Interviewer: An exposed phenylalanine sits at the center of this site on the carrier domain of Bacillus subtilis polyketide synthase PksJ.

The target is: TSPKNIQDTVFTIWQEVLKTSDIEWDDGFFDVGGDSLLAVTVADRIKHELSCEFSVTDLFEYSTIKNISQYITEQR

The starting antibody Fv is: VH: QVQLQQSGPRLVRPSQTLSLTCAISGDSVSTANILWSWIRQSPSRGLEWLGRTLFALQWYNDYAVSVKSRITVNPDTSRNQFTLQLNSVTPEDTALYYCARMEALGTKLVFSYWGQGTLVTVSS VL: QSALTQPASVSGSPGQSITISCTGTSSDVRSIDYLSWYQQHPDKAPKVLLYDVSKRPSGVSSRFSGSKSGNTASLTISGLQAEDQADYHCSSPPLKDRGVFGGGTKLTVL

Structure prediction before any mutation:
Amino acid sequence: TSPKNIQDTVFTIWQEVLKTSDIEWDDGFFDVGGDSLLAVTVADRIKHELSCEFSVTDLFEYSTIKNISQYITEQR
Amino acid sequence: QVQLQQSGPRLVRPSQTLSLTCAISGDSVSTANILWSWIRQSPSRGLEWLGRTLFALQWYNDYAVSVKSRITVNPDTSRNQFTLQLNSVTPEDTALYYCARMEALGTKLVFSYWGQGTLVTVSS
Amino acid sequence: QSALTQPASVSGSPGQSITISCTGTSSDVRSIDYLSWYQQHPDKAPKVLLYDVSKRPSGVSSRFSGSKSGNTASLTISGLQAEDQADYHCSSPPLKDRGVFGGGTKLTVL
């Protein structure tokens, strides 16, 4: 999966879970309405849809669509 | 106000298990958006993050690669504490051990509250 | 291994400004964007001074400021005071893949 496809997938997951499209690539998940419960849903979807290693604690550490996408890219 | 109180032995023999406890007051070990962490400090390696636990519908644990095979962090909601267990210690594990409360501030994880520290010596 | 390099020591006189650097590797540019600084007095636990490079938590003096340029973050302490004598640590994610604390900088107030 290309880096652009990873970014687009993560962006779509955030939009759907947070119920907003008002999200920039460098917005922090917890700054745009995320919380630990929504983080569980997001992490599970990222792990499943991108077939990668990703946990709730990774969302705390990487925080933004940009950083998450880079982390997933580096796993490959 | 949040306070973290550490307890545990200060001397451990090589090959044994190092066990430390961090008791929490002013907060809950299961508080949302908080990661409860263990960090150690030695003159040769400075500050080293070891592991953390987080409650989000269930418990999630995360460990530093360097110790992943030997470490467990266990939360205990009934006593409002969390423990560090580090197996098969060697003198290289001699360090000042801290527990710390990690919280999200903006886009980053920050260690906002620390325990008082426990100097653990691993020696025969 | 540490991806963050700090000078071992710096010194300054009361009233002066000093700067402590923290340099990341070019291959881990992410680590500088989210860098935090901690102050540690002897025999005490570290205390957070700055996060997100330049933001101060409540209760931290405005004498502490931060900036970055390229792969280097800087902590500046203005109006240096005796109680500023301490060790200073930089830190940035990711934590679990490797230790991402700098080696620490000892500040001596002359």
């Amino acid at each position: 999966t290309s880096p652009k496809n990873i970014q687009d997938t993560v962006f779509t997951i955030w939009q759907e879970v947070l119920k907003t499209s008002d999200i920039e690539w460098d917005d922090g998940f917890f700054d745009v309405g995320g919380d630990s419960l929504l983080a569980v849903t997001v992490a599970d979807r990222i792990k499943h849809e991108l077939s990668c290693e990703f946990s709730v604690t990774d969302l705390f550490e990487y925080s933004t669509i940009k950083n998450i996408s880079q982390y997933i890219t580096e796993q490959r | 106000q949040v306070q973290l109180q550490q307890s545990g032995p200060r001397l451990v023999r090589p090959s044994q298990t190092l066990s430390l406890t961090c008791a929490i007051s002013g907060d809950s070990v299961s508080t949302a958006n908080i990661l409860w962490s263990w960090i150690r400090q030695s003159p040769s390696r400075g500050l080293e993050w070891l592991g953390r636990t987080l409650f989000a519908l269930q418990w999630y644990n995360d460990y530093a690669v360097s110790v992943k095979s030997r470490i467990t962090v266990n939360p205990d909601t009934s006593r409002n504490q969390f423990t560090l267990q580090l197996n098969s210690v060697t003198p290289e594990d001699t360090a000042l051990y801290y527990c710390a409360r990690m919280e999200a501030l903006g886009t980053k994880l920050v260690f906002s509250y620390w325990g008082q520290g426990t100097l653990v010596t691993v020696s025969s | 291994q540490s991806a963050l390099t700090q000078p071992a020591s710096v010194s300054g006189s009361p009233g002066q400004s000093i700067t402590i650097s923290c340099t990341g590797t070019s291959s881990d540019v992410r680590s500088i964007d989210y860098l935090s600084w901690y102050q540690q007095h002897p025999d005490k636990a570290p205390k957070v001074l700055l996060y997100d490079v330049s933001k101060r938590p409540s209760g931290v003096s405005s004498r502490f400021s931060g900036s970055k340029s390229g792969n280097t973050a800087s902590l500046t302490i203005s109006g240096l005071q005796a109680e500023d004598q301490a060790d200073y640590h930089c830190s940035s994610p990711p934590l679990k893949d490797r230790g991402v604390f700098g080696g620490g900088t000892k500040l001596t107030v002359l």

What surrounds that ring?

Designer: It is target F60, and VH N33, L35, L54 and L109 gather around it. Numbering is sequential along each chain, and residues without a VH or VL label are the target's. Every structure and outcome here is computed, not measured.

Interviewer: The first design makes VH A56N and VL R30P. The alanine touches S36, while the arginine lies against Y62, N67 and Q70 and pairs with E74. What happens?

Designer: Predicted affinity falls sharply, and the binder cannot be placed reliably. Proline removes a charge and may distort CDR-L1, but either substitution could be responsible.

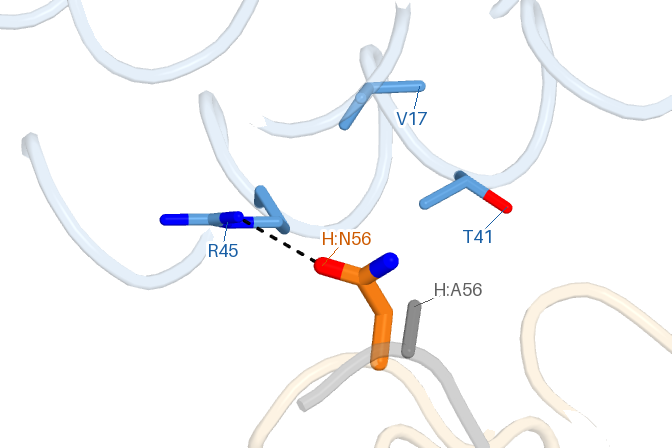
VH A56N near V17, T41 and R45, with the old binder overlaid on the new pose (old side chain gray, new orange, target blue). Only one of the repeated predictions is pictured each time, with dashes for its possible hydrogen bonds; the text goes by what most predictions agree on, which may be fewer bonds.

Interviewer: What about VH L57V with VL Y34H and P94S? The leucine touches L37 and V40, the tyrosine N67, and the proline E61 and Y62.

Designer: The calculation disfavors them. Valine keeps both contacts, histidine only grazes N67, and serine's backbone hydrogen-bonds to Y62. Thinner VL packing may be the cost.

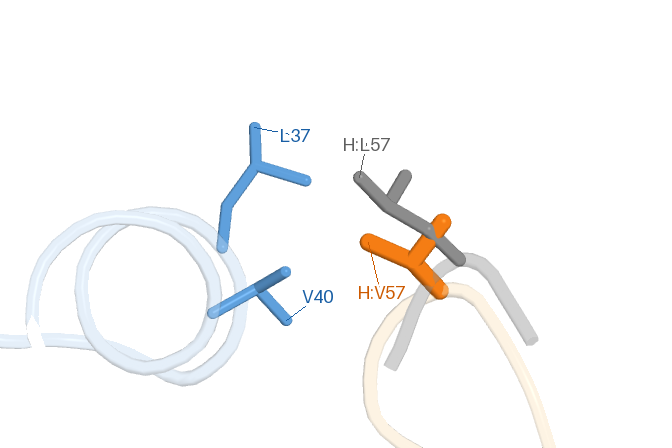
VH L57V beside L37 and V40.

Interviewer: Take VH L54W and G106E with VL Y34T. The leucine covers V56, T57 and F60, the glycine brushes D31, and the tyrosine meets N67.

Designer: The modelled interface deteriorates badly, leaving no trustworthy pose. Tryptophan may overcrowd the center, though its effect is not isolated.

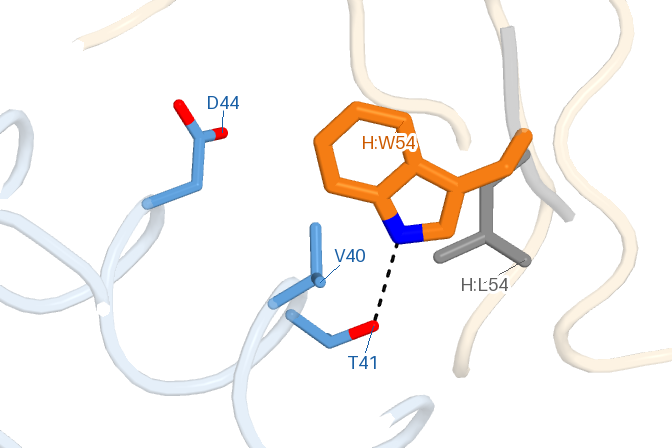
VH L54W near V40, T41 and D44, with the old binder overlaid on the new pose.

Interviewer: And VL R98A alone? This CDR-L3 arginine has no lasting contact with the target.

Designer: Predicted affinity rises, and this design becomes the parent. Alanine makes no lasting contact either, and VL K96 loses its hydrogen bond to Y71, so the contacts do not explain the gain.

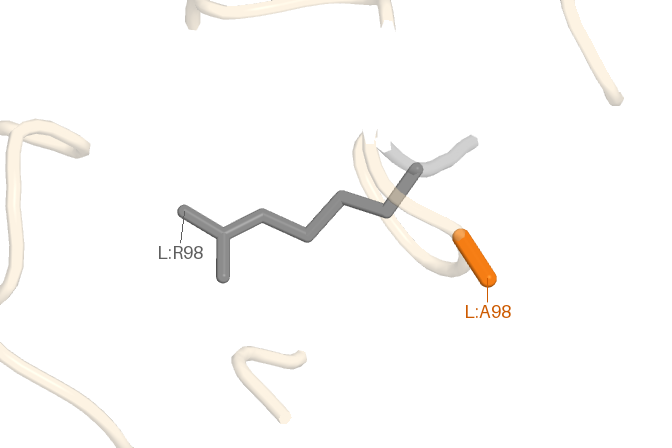
VL R98A, with no target residue close enough to show.

Interviewer: Next come VH A104L in CDR-H3 and VL S31R in CDR-L1. Neither old residue consistently reaches the target.

Designer: The pair is computed to be favorable, and both join the parent. Leucine rests against F30 and F60, while arginine finds no stable partner. Covering those aromatic rings plausibly helps, but the credit cannot be divided.

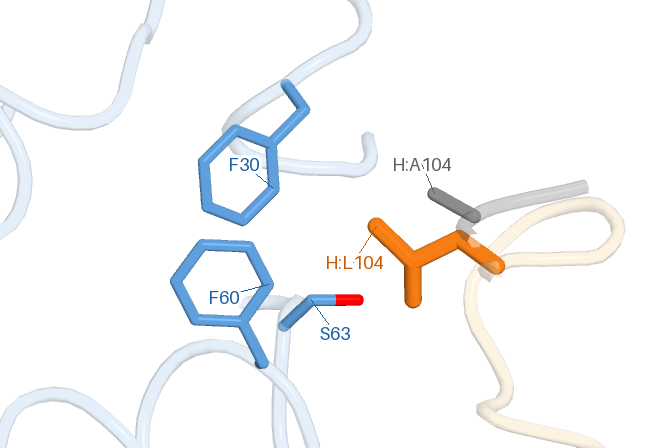
VH A104L with F30, F60 and S63.

Interviewer: How do VH T107N and K108R fare with VL Y34H? The threonine contacts S63 and T64, the lysine skims E61 and N67, and the tyrosine now hydrogen-bonds to N67 and Q70.

Designer: Predicted affinity probably falls, so the parent stays. Asparagine bonds to D31 and arginine pairs with E61, but histidine lacks the Q70 bond, and VH N33 loses F30 and S36. The new polar contacts may not repay those losses.

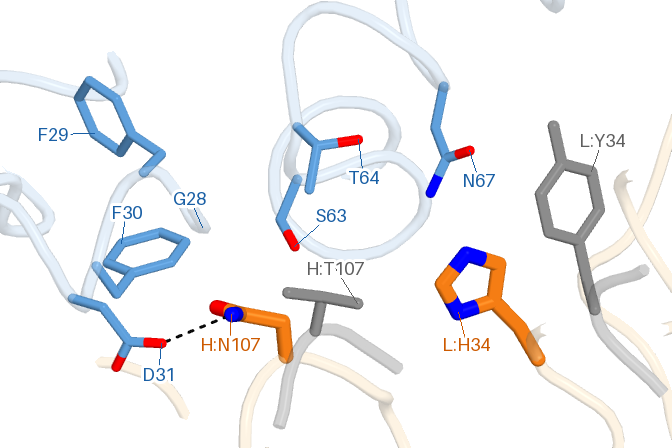
VH T107N and VL Y34H near G28, D31, S63, T64 and N67.

Interviewer: Consider VH N33F, L35H and Y60D. The asparagine touches F30, S36 and F60, the leucine T57 and F60, and the tyrosine V40 and V56.

Designer: They are strongly disfavored by the calculation, and no dependable pose emerges. Putting histidine and aspartate against a water-avoiding surface is a plausible cause.

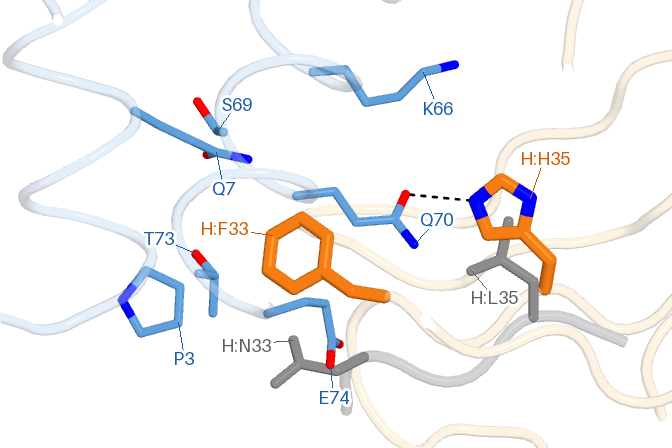
VH N33F and L35H near K66, Q70 and E74, with the old binder overlaid on the new pose.

Interviewer: Suppose VL Y34H comes with VH T31S. The tyrosine bonds to N67 and Q70, and the threonine has no regular partner.

Designer: That is predicted to be harmless, but it is not kept. Histidine holds N67 and serine stays out of contact, suggesting that the Q70 bond is dispensable.

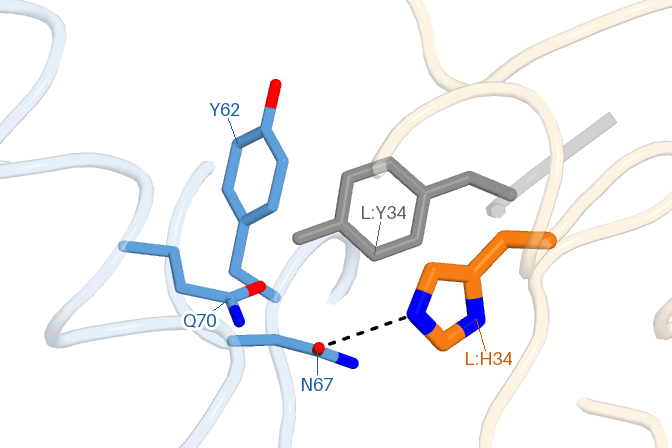
VL Y34H with Y62, N67 and Q70.

Interviewer: What of VH N33I alone, where asparagine lies against F30 and F60 and hydrogen-bonds to S36?

Designer: Predicted affinity hardly moves, and the parent stands. Isoleucine touches both rings without the hydrogen bond, so packing seems sufficient here.

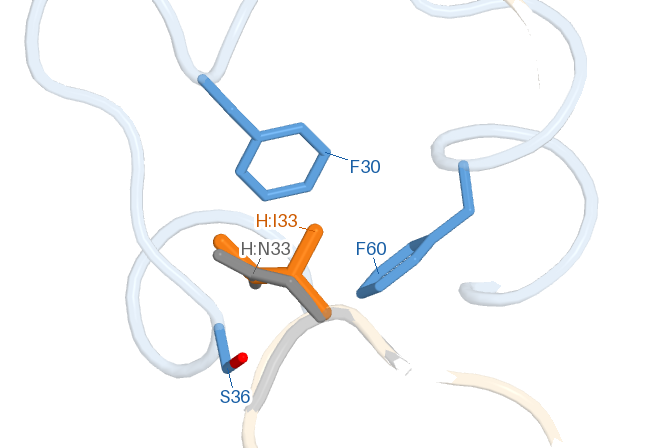
VH N33I beside F30, S36 and F60.

Interviewer: And VH Y60F, which removes the hydroxyl from the CDR-H2 ring lying on V40 and V56?

Designer: It is computed to be neutral, and tyrosine stays. Phenylalanine covers the same valines, so the ring is probably what counts.

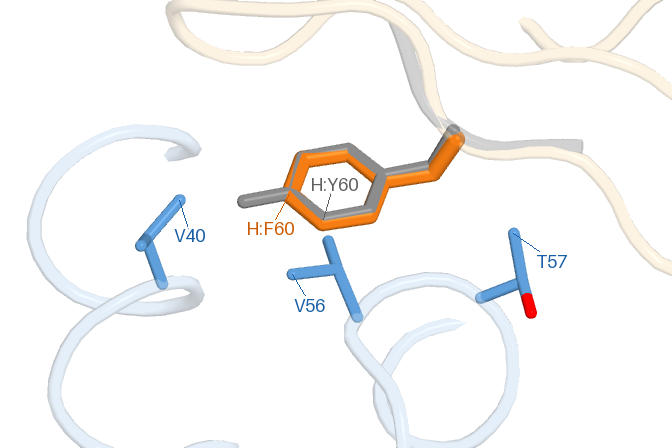
VH Y60F with V40, V56 and T57.

Interviewer: Another design combines VH T107G with VL R30G and P94A. The threonine meets S63 and T64, the arginine Q70 and E74, and the proline E61 and Y62.

Designer: The modelled interface deteriorates. Backbone bonds to S63 and Y62 survive, but the glycines give up packing against T64 and E74. They may also make their loops too flexible.

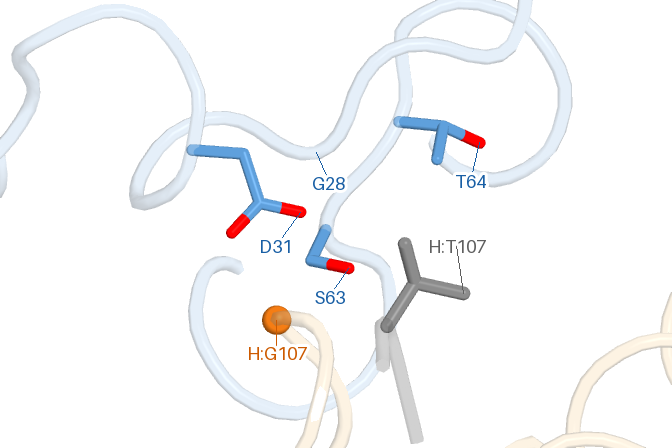
VH T107G near G28, D31, S63 and T64.

Interviewer: What about VL Y34F, L95G and K96S? The tyrosine bonds to N67 and Q70, the leucine leans on Y71, and the lysine just reaches E53.

Designer: The calculation shows no clear preference, so the parent is unchanged. Phenylalanine sits against Y62 and N67, while glycine and serine lose touch with the target. VL R30 picks up Y62 and Y71, perhaps compensating.

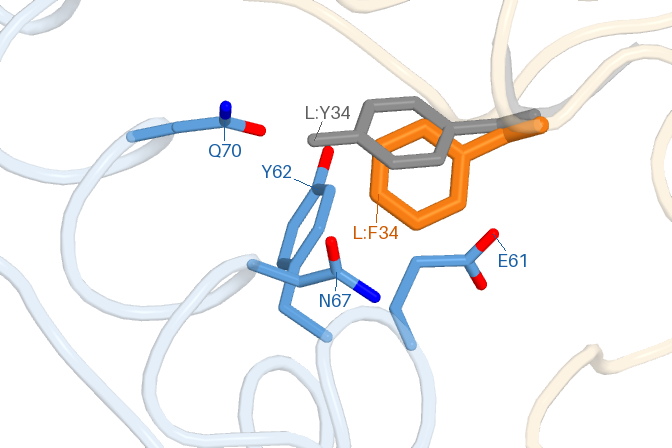
VL Y34F with E61, Y62, N67 and Q70.

Interviewer: Now VH L57V and VL P94S return, alongside VL G99R. The leucine touches L37, the proline E61 and Y62, and the glycine nothing consistently.

Designer: The modelled interface improves greatly, and all three enter the parent. Valine touches L37 and V40, serine grazes Y62, and arginine forms a salt bridge with E61. VL R31 also engages Y62. The new bridge is a tempting explanation, since the other two substitutions appear in a disfavored design. However, that design has a different parent and includes VL Y34H, so the arginine's effect is not isolated.

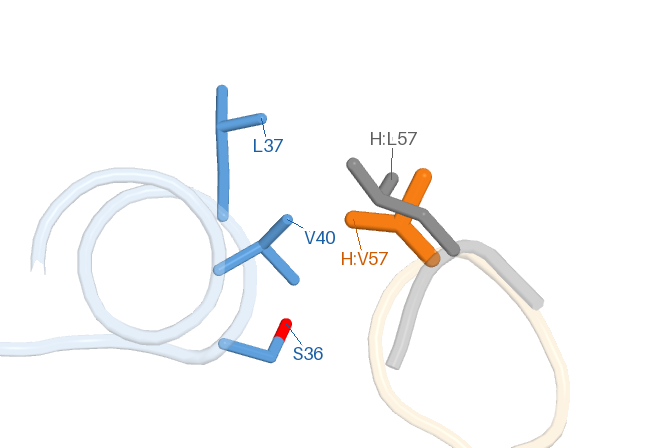
VH L57V beside S36, L37 and V40.

Interviewer: How about VH L104F with VL R31F and L95G? The VH leucine covers F30 and F60, the arginine bonds to Y62 and E74, and the VL leucine touches Y71 and E74.

Designer: Together they are predicted to be harmful. VH F104 keeps both rings and VL F31 meets Y62 and Y71, but the arginine's bonds vanish and glycine holds nothing. Extra aromatic packing apparently cannot make up for that.

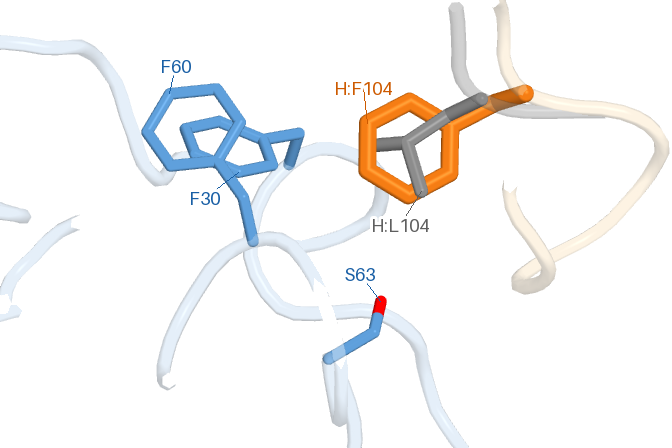
VH L104F with F30, F60 and S63.

Interviewer: And VL R31G, Y34H and L95R? The arginine holds Y62 and E74, the tyrosine Y62 and N67, and the leucine Y71 and E74.

Designer: This set is computed to be unfavorable. Glycine loses contact, histidine keeps the packing without the N67 hydrogen bond, and the new arginine bonds to the backbone of E74. Both designs that remove VL R31 fare worse, hinting that it matters, though both also replace VL L95.

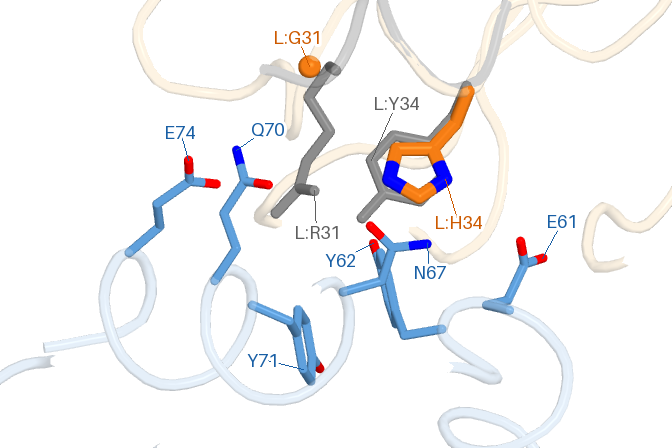
VL Y34H and R31G near Y62, N67, Y71 and E74.

Interviewer: Which design is best overall?

Designer: The one carrying VH L57V and A104L with VL S31R, P94S, R98A and G99R. Its predicted affinity is far above the starting design's, and its interface is modelled with confidence.

Its sequence is: VH: QVQLQQSGPRLVRPSQTLSLTCAISGDSVSTANILWSWIRQSPSRGLEWLGRTLFAVQWYNDYAVSVKSRITVNPDTSRNQFTLQLNSVTPEDTALYYCARMELLGTKLVFSYWGQGTLVTVSS VL: QSALTQPASVSGSPGQSITISCTGTSSDVRRIDYLSWYQQHPDKAPKVLLYDVSKRPSGVSSRFSGSKSGNTASLTISGLQAEDQADYHCSSPSLKDARVFGGGTKLTVL

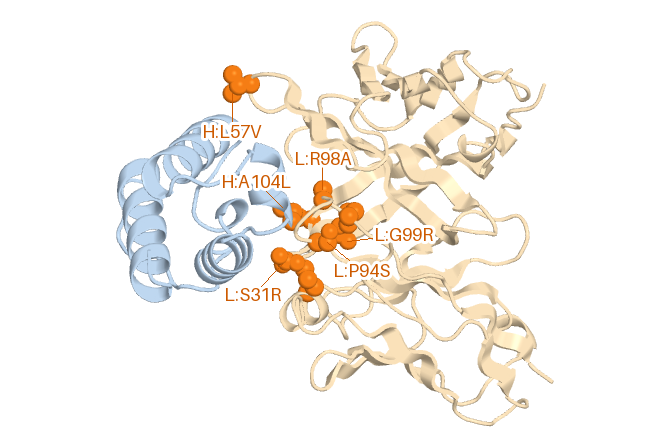
The final complex, with the target pale blue, the binder pale orange and side chains that differ from the start as orange spheres.

Interviewer: So what does this target want from a binder?

Designer: The predictions favor a hydrophobic center with positive charges beside it. VH L35, L54, L104 and L109 surround F60, with VH L104 also covering F30. VH V57 and an aromatic ring at VH position 60 cover the patch formed by L37, V40 and V56. Arginines meet the glutamates, VH R52 and VL R99 at E61, and VL R30 and R31 at E74. Hydrogen bonds run from VH D62 to T57 and from the backbone of VH T107 to S63.

There appears to be room for isoleucine at VH position 33 and, in some combinations, histidine or phenylalanine at VL position 34. The calculation disfavors designs that put polar or much bulkier side chains on the hydrophobic center, or that strip the CDR-L1 arginines, although those warnings all rest on combined substitutions.